# Mutating a minibinder against ribosomal protein eL33

The starting design was a 69-residue helical minibinder for which no convincing position on the target could be modelled. Its target was eL33, a protein of the large ribosomal subunit, from TACK group archaea.

Target sequence: MAMVVGKVLSFRLGLNRRYPKELLVKLGERESDVAKLVGKEVVVEDSHGNKYVGKVLKPHGKSGVAVVRFRKDLPGHVIGLDVKVLD

Starting design: QPPEMSVEQGKEVMRELIKLYENDDDIEVELARGAYRFQREQFGGTDDPEAQELLRRLREAVEKVARNQ

This is the structural model for those sequences.
């Protein structure tokens, strides 16, 4: 049984800059689901077998979405893919 | 040139984003605007009418977030 399965929602974009390593990821249904995961690592695997590892930074809103910082720039095709939390 | 994700995956993502921005009051506006801009870039030219409607709803949800700041 998978521990936590989330979903990549978007890249973080600023007014005049991109943050290609920071993404919005749905990790639960409420802020407390995210708060307990801050500092934990996550992984996204694409259909080509590439794995991207990131860390949960902070909640984004109160509905279970987090800002996650990845170690490398992620390609756009990761949007919509499942995310697993590494415990 | 194919999009980076399928229209069906994009619609799923937009539904989640709309739900978030319509129902939550603790949103960093810059992040919400970025999420909308990315979806607009991927699907703004689509001929899928549901995707166009979701883009419209997402824009409205993000504008609401911005007004509440």

All structures and binding outcomes here were estimated by computation, and none was measured. Each mutant was made from the best design so far and compared with it, and its mutations were carried forward only if predicted binding improved.

## Mutant 1: p.Glu16Asp and p.Leu17Tyr

The binder was modified through p.Glu16Asp and p.Leu17Tyr, and its predicted affinity fell. These shortened an acid and introduced an aromatic ring in the first helix. Neither parent nor mutant had a reliable pose, so contacts could not explain the decline.

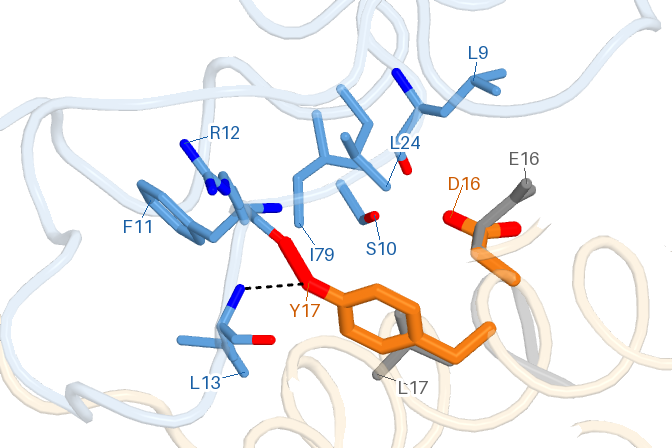
The p.Glu16Asp and p.Leu17Tyr sites near target Leu9, Ser10 and Phe11, with the old binder laid onto the new pose, old side chains gray, new ones orange and target residues blue. These views use one predicted model apiece and draw its polar contacts as dashes; some don't hold up in repeat predictions, and the text doesn't count them.

## Mutant 2: p.Gln39His

The p.Gln39His mutant had about the same predicted affinity as the starting design. Exchanging an amide for an imidazole in the second helix left the binder's placement unresolved.

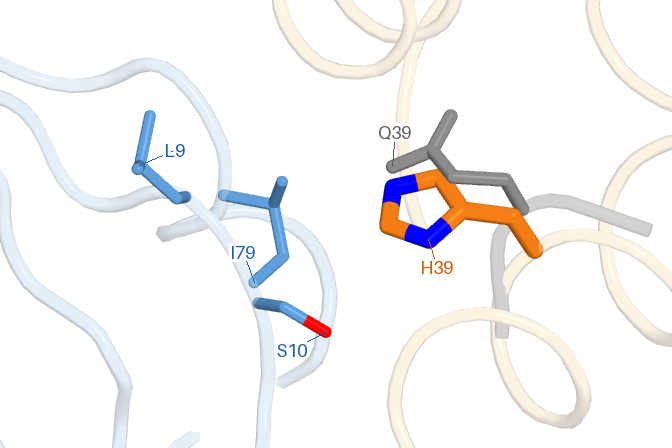
The p.Gln39His site with target Leu9, Ser10 and Ile79.

## Mutant 3: p.Val13Ile and p.Leu31Glu

Introduced together, p.Val13Ile and p.Leu31Glu greatly improved predicted binding. A credible pose now emerged. Ile13, in the first helix, lay against target Leu9, Ile79 and Gly80. Glu31, in the second, rested on target Leu13, Leu24 and His60 and hydrogen-bonded to that histidine.

Isoleucine offered more nonpolar surface than valine, while glutamate could accept a hydrogen bond that leucine could not. Either might have helped, and both were carried forward.

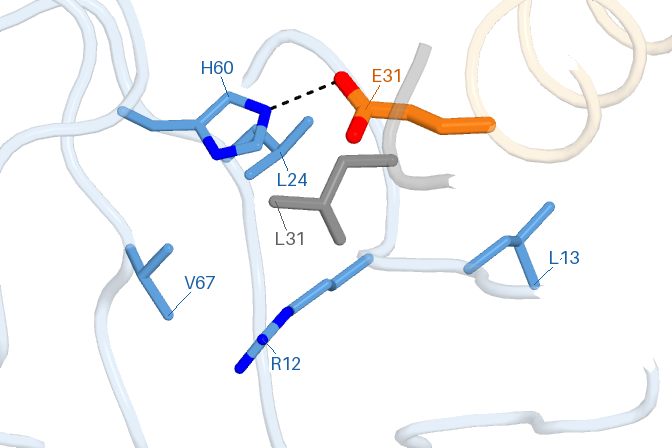
The p.Leu31Glu site with target Leu13, Leu24 and His60.

## Mutant 4: p.Glu16Arg and p.Ala35Leu

With p.Glu16Arg and p.Ala35Leu, predicted binding suffered badly. The pose became uncertain again. Binder Glu16 had touched target Leu9 and formed a salt bridge with target Lys26, which arginine would tend to repel. Ala35, in the second helix, had only grazed target Ser10, and leucine may have crowded that spot. The two effects could not be separated.

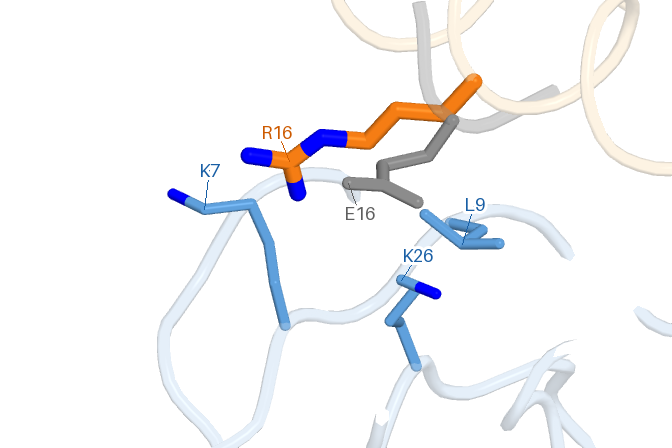
The p.Glu16Arg site with target Lys7, Leu9 and Lys26.

## Mutant 5: p.Gln1His and p.Glu28Pro

With p.Gln1His and p.Glu28Pro in place, the binder was predicted to bind better. Its first residue had no lasting contact in either form. In the loop before the second helix, Glu28 had brushed target Leu13, Gly14 and Leu15, while Pro28 brushed target Leu13 and His60.

Such light contacts did not explain the gain, though proline may have stiffened the loop. Both mutations were kept.

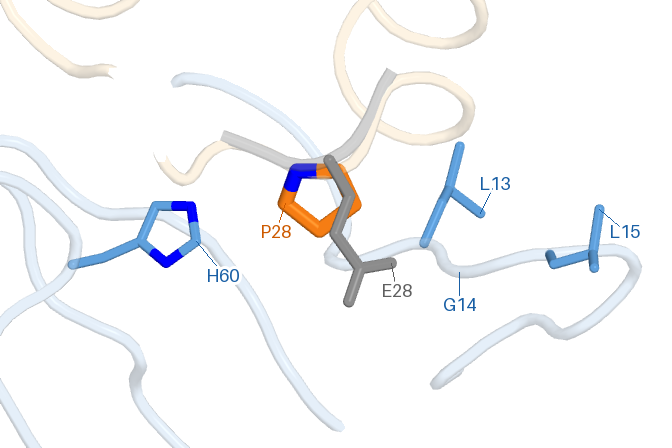
The p.Glu28Pro site with target Leu13, Gly14, Leu15 and His60.

## Mutant 6: p.Pro28Tyr and p.Glu30Met

The binder was next altered through p.Pro28Tyr and p.Glu30Met, and its predicted affinity fell sharply. Binder Glu30, in the second helix, had lain against target Gly14 and Leu15. Tyr28 took over that surface, leaving Met30 only skimming target Leu13, and binder Leu20 gained contact with target His60. The new packing apparently did not make up for losing the proline, the glutamate or both.

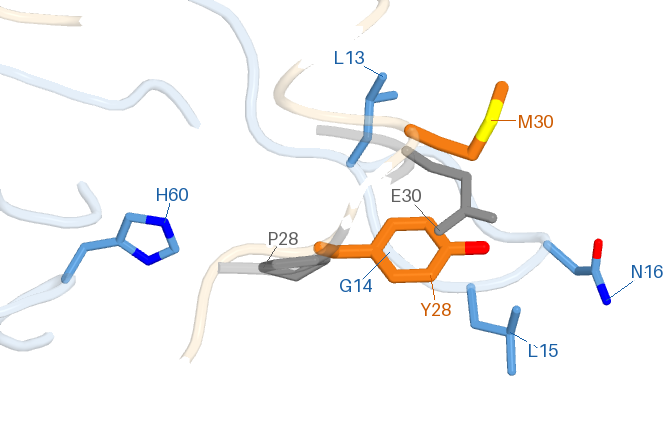
The p.Pro28Tyr and p.Glu30Met sites with target Leu13, Gly14 and Leu15.

## Mutant 7: p.Glu4Tyr and p.Phe38Arg

The mutant carrying p.Glu4Tyr and p.Phe38Arg had lower predicted affinity than the best design so far. Near the binder's N terminus, Tyr4 settled on target Gly76 and His77, where glutamate had only grazed the histidine. In the second helix, Arg38 kept phenylalanine's contact with target Ile79 and added a hydrogen bond to target Ser10.

Added contacts thus did not explain the result. Placing a charge beside nonpolar Ile79 may have carried a cost.

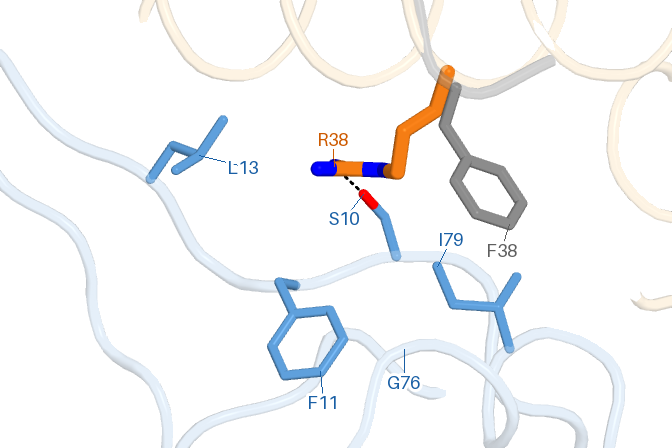
The p.Phe38Arg site with target Ser10, Phe11 and Ile79.

## Mutant 8: p.Phe38Leu

Introduced alone, p.Phe38Leu severely impaired predicted binding. Leu38 did not maintain the contact with target Ile79, although binder Ile27 picked up target His60. Since both phenylalanine and the long arginine had reached Ile79, the position seemed to need reach, and hydrophobicity alone was insufficient.

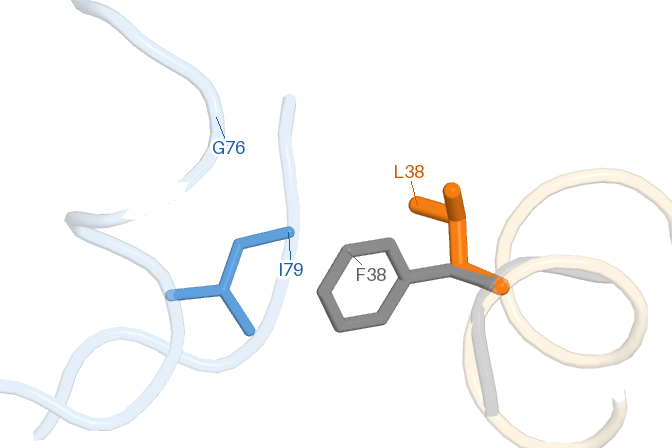
The p.Phe38Leu site with target Gly76 and Ile79.

## Mutant 9: p.Glu30Gln and p.Ala35Tyr

With p.Glu30Gln and p.Ala35Tyr, predicted binding suffered greatly. Neutral Gln30 held target Leu15 but lost Gly14. Tyr35 spread across target Ser10, Arg12, Leu13 and Leu24 and hydrogen-bonded to the Leu13 backbone.

Binder Ile27 gained target His60, but binder Glu31 lost its hydrogen bond to that residue, and binder Leu20 left target Val65. The bulky ring may have made its contacts by displacing better ones, though the lost charge could also have mattered.

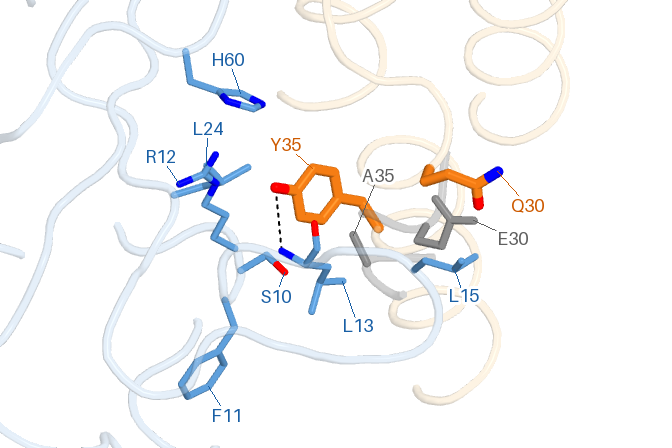
The p.Glu30Gln and p.Ala35Tyr sites with target Ser10, Arg12, Leu13, Leu15 and Leu24.

## Mutant 10: p.Ile13Asn and p.Ala35Ser

With p.Ile13Asn and p.Ala35Ser in place, the binder was expected to bind far worse. Asn13 still touched target Leu9, as isoleucine had, and added hydrogen bonds to target Lys7 and the Leu9 backbone. Ser35 grazed target Leu13 instead of Ser10.

Binder Gln9 reached target Gly80, and binder Leu20 and Ile27 reached His60. However, binder Leu17 lost target Leu9 and the Glu31 hydrogen bond disappeared. A polar amide was plausibly a poor cover for Leu9, although serine's share was unknown.

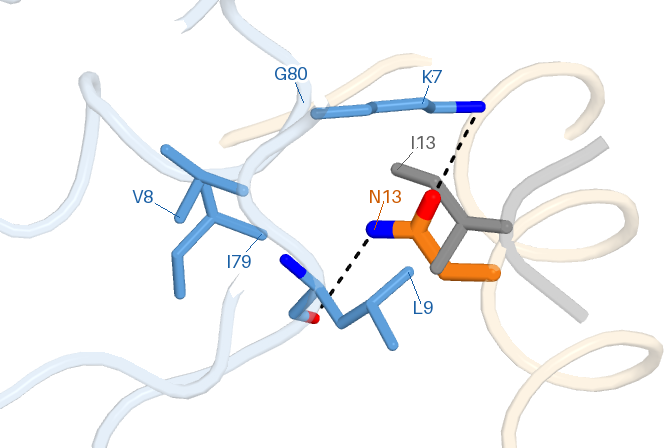
The p.Ile13Asn site with target Lys7, Val8 and Leu9.

## Mutant 11: p.Asp24His

The binder was modified through p.Asp24His alone, and its predicted affinity dropped steeply. Asp24, in the loop between the first two helices, had nestled against target Gly61 and Lys62, hydrogen-bonding to the Lys62 backbone and to Ser63. His24 retained none of this. A compact carboxylate probably suited this target loop in a way the larger, mostly neutral ring could not.

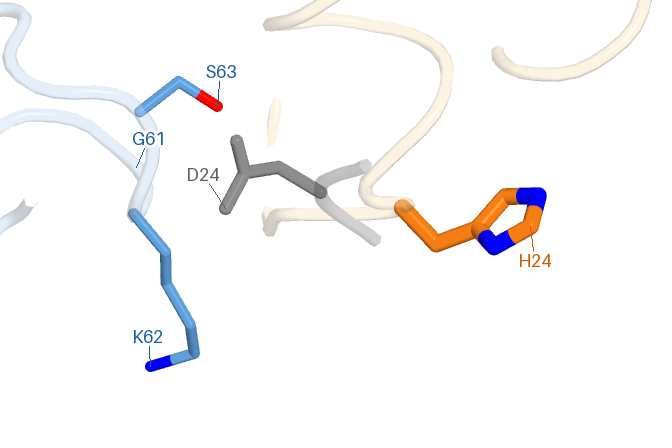
The p.Asp24His site with target Gly61, Lys62 and Ser63.

## Mutant 12: p.Glu12Tyr

The p.Glu12Tyr mutant had higher predicted affinity than the best design so far. Both residues at this first-helix position lay against target Lys7, but the ring may have covered the lysine's hydrocarbon stem better. Binder Leu20 also moved from target Val65 to His60, and binder Asp24 lost its hydrogen bond to target Ser63, which therefore appeared dispensable. Tyr12 was carried forward.

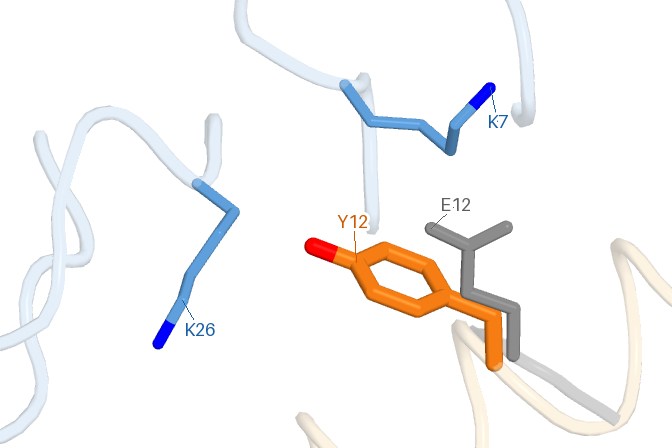
The p.Glu12Tyr site with target Lys7 and Lys26.

## Mutant 13: p.Ile13Val and p.Asp26Gly

Introduced together, p.Ile13Val and p.Asp26Gly had little effect on predicted binding. The binder nevertheless adopted a different pose. Val13 met target Ser10 and Ile79 instead of Leu9, and Gly26 brushed target Gly61 and Lys62, where the loop's aspartate had made no lasting contact. Glycine's flexibility may have allowed an alternative fit, but with no gain the pair was dropped.

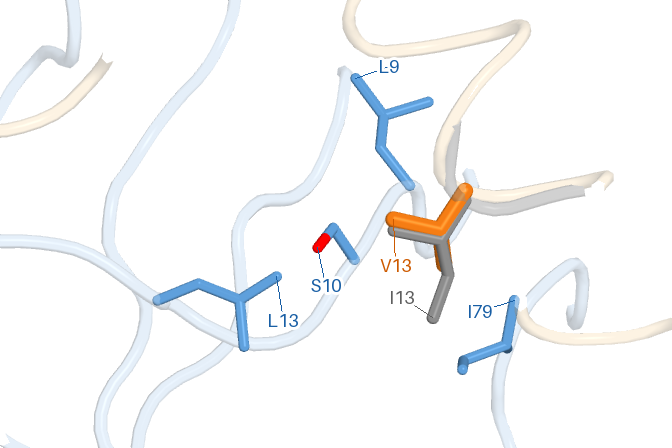
The p.Ile13Val site with target Leu9, Ser10 and Ile79, the old binder laid onto the new pose.

## Mutant 14: p.Ile13Val

With p.Ile13Val alone, predicted binding suffered. Val13 still rested on target Leu9, while binder Glu30 lost target Gly14. This isolated a benefit of isoleucine, whose extra carbon perhaps seated the binder more snugly in this pose.

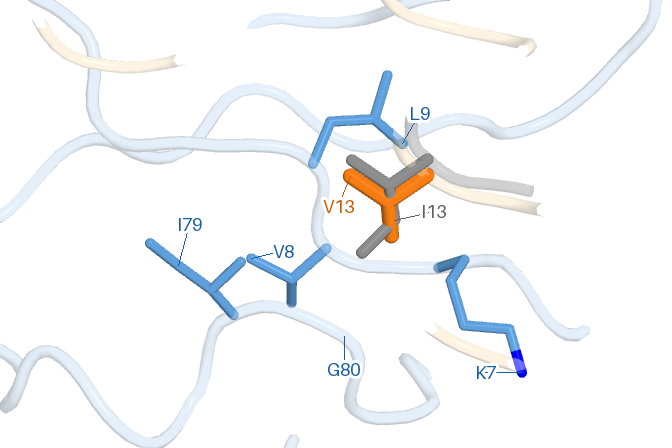
The p.Ile13Val site with target Leu9, Ile79 and Gly80.

## Mutant 15: p.Glu16Asp and p.Asp26Gly

With p.Glu16Asp and p.Asp26Gly in place, the binder was expected to bind about as well as before. The pose again changed. The shorter Asp16 kept target Leu9 but lost the salt bridge to Lys26, and Gly26 in the binder skimmed target Gly61 and Lys62. That bridge appeared unnecessary in this arrangement, but neither mutation was kept.

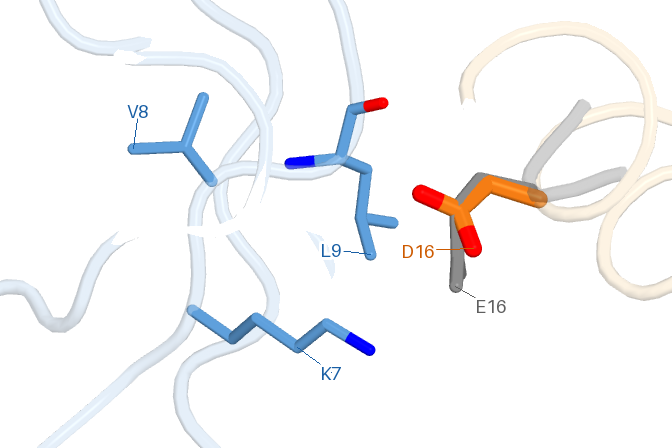
The p.Glu16Asp site with target Lys7, Val8 and Leu9, the old binder laid onto the new pose.

## Mutant 16: p.Tyr12Glu and p.Leu20Val

The binder was changed through p.Tyr12Glu and p.Leu20Val, and its predicted affinity fell heavily. Glu12 still touched target Lys7, and Val20, in the first helix, kept target His60 and added Val65.

The pose shifted, however. Binder Leu17 lost target Leu9, binder Lys19 traded packing on target Ser63 for a backbone hydrogen bond, and binder Glu31 left target Leu24 for a salt bridge with Arg12. The new polar contacts seemed a poor exchange for nonpolar packing, and removing tyrosine probably contributed.

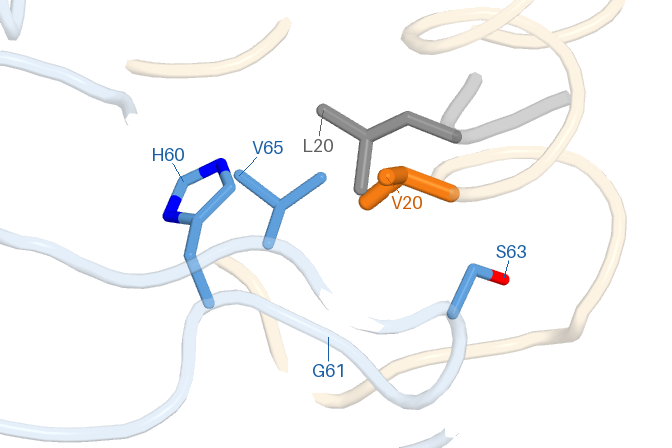
The p.Leu20Val site with target His60, Ser63 and Val65.

## Mutant 17: p.Tyr12Glu and p.Asp26Gly

The mutant combining p.Tyr12Glu and p.Asp26Gly had far lower predicted affinity than the best design so far. Glu12 remained on target Lys7, Gly26 made no lasting contact, and binder Leu20 returned from target His60 to Val65. This reversed the shift seen in mutant 12, again pointing to tyrosine, though glycine may have deepened the loss.

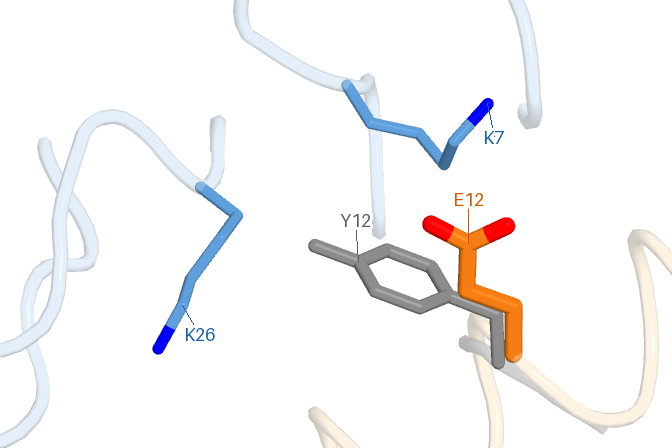
The p.Tyr12Glu site with target Lys7 and Lys26.

## Mutant 18: p.Ile13Val and p.Glu16Asp

Introduced together, p.Ile13Val and p.Glu16Asp impaired predicted binding. Val13 touched target Lys7 as well as Leu9. Asp16 kept target Leu9 and formed salt bridges with both Lys7 and Lys26. Binder Leu20 regained target Val65, and binder Asp24 its hydrogen bond to target Ser63. The outcome resembled that of valine alone, suggesting that these additions did not compensate for losing isoleucine.

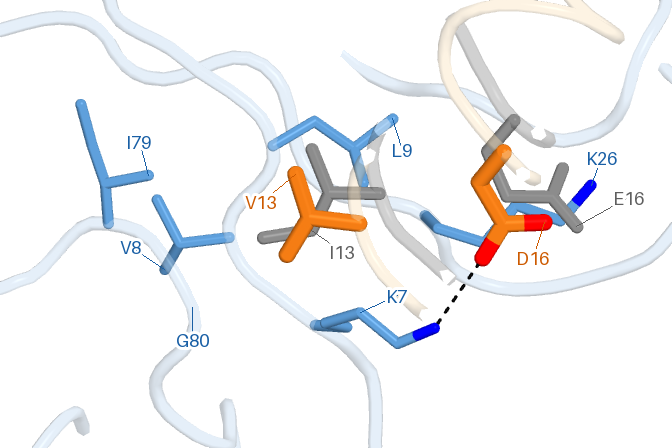
The p.Ile13Val and p.Glu16Asp sites with target Lys7, Leu9 and Lys26.

## The overall best design

Mutant 12 was the overall best, carrying p.Gln1His, p.Glu12Tyr, p.Val13Ile, p.Glu28Pro and p.Leu31Glu. It was predicted to bind far better than the starting design, with a confidently modelled interface.

Final design: HPPEMSVEQGKYIMRELIKLYENDDDIPVEEARGAYRFQREQFGGTDDPEAQELLRRLREAVEKVARNQ

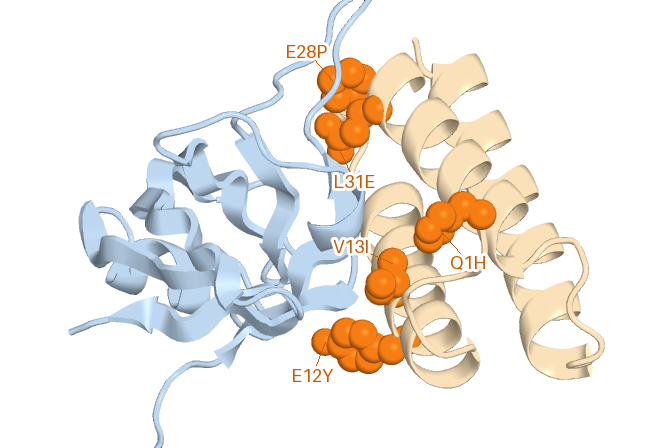
The whole final complex, with the target pale blue, the binder pale orange and side chains that differ from the start as orange spheres.

## What this target wants from a binder

Along the binder's first helix, the predictions favored aromatic Tyr12 against target Lys7, nonpolar Ile13 and Leu17 over target Leu9, and Leu20 at target His60. An acid at position 16 suited target Lys26, although its salt bridge was not needed in every pose. Binder Lys19 rested on target Ser63 but lay near the like charge of Lys26.

In the following loop, they favored compact, acidic Asp24 at target Gly61 and Lys62, with Ile27 beside target His60. Pro28 may have helped, but was never tested alone. On the second helix, Glu30 covered target Gly14 and Leu15, and Glu31 packed on target Leu13 and Leu24 while hydrogen-bonding to His60. Target Ile79, also touched by binder Met5, was best served by the large aromatic Phe38.

Single mutations argued against histidine at binder position 24, leucine at 38 and, in this pose, valine at 13. Paired mutations cautioned, less conclusively, against a polar residue at 13, a positive charge at 16, and replacing Glu30 or the small Ala35. Overall, the predictions favored preserving close nonpolar packing and well-placed acids over adding contacts that disturbed them.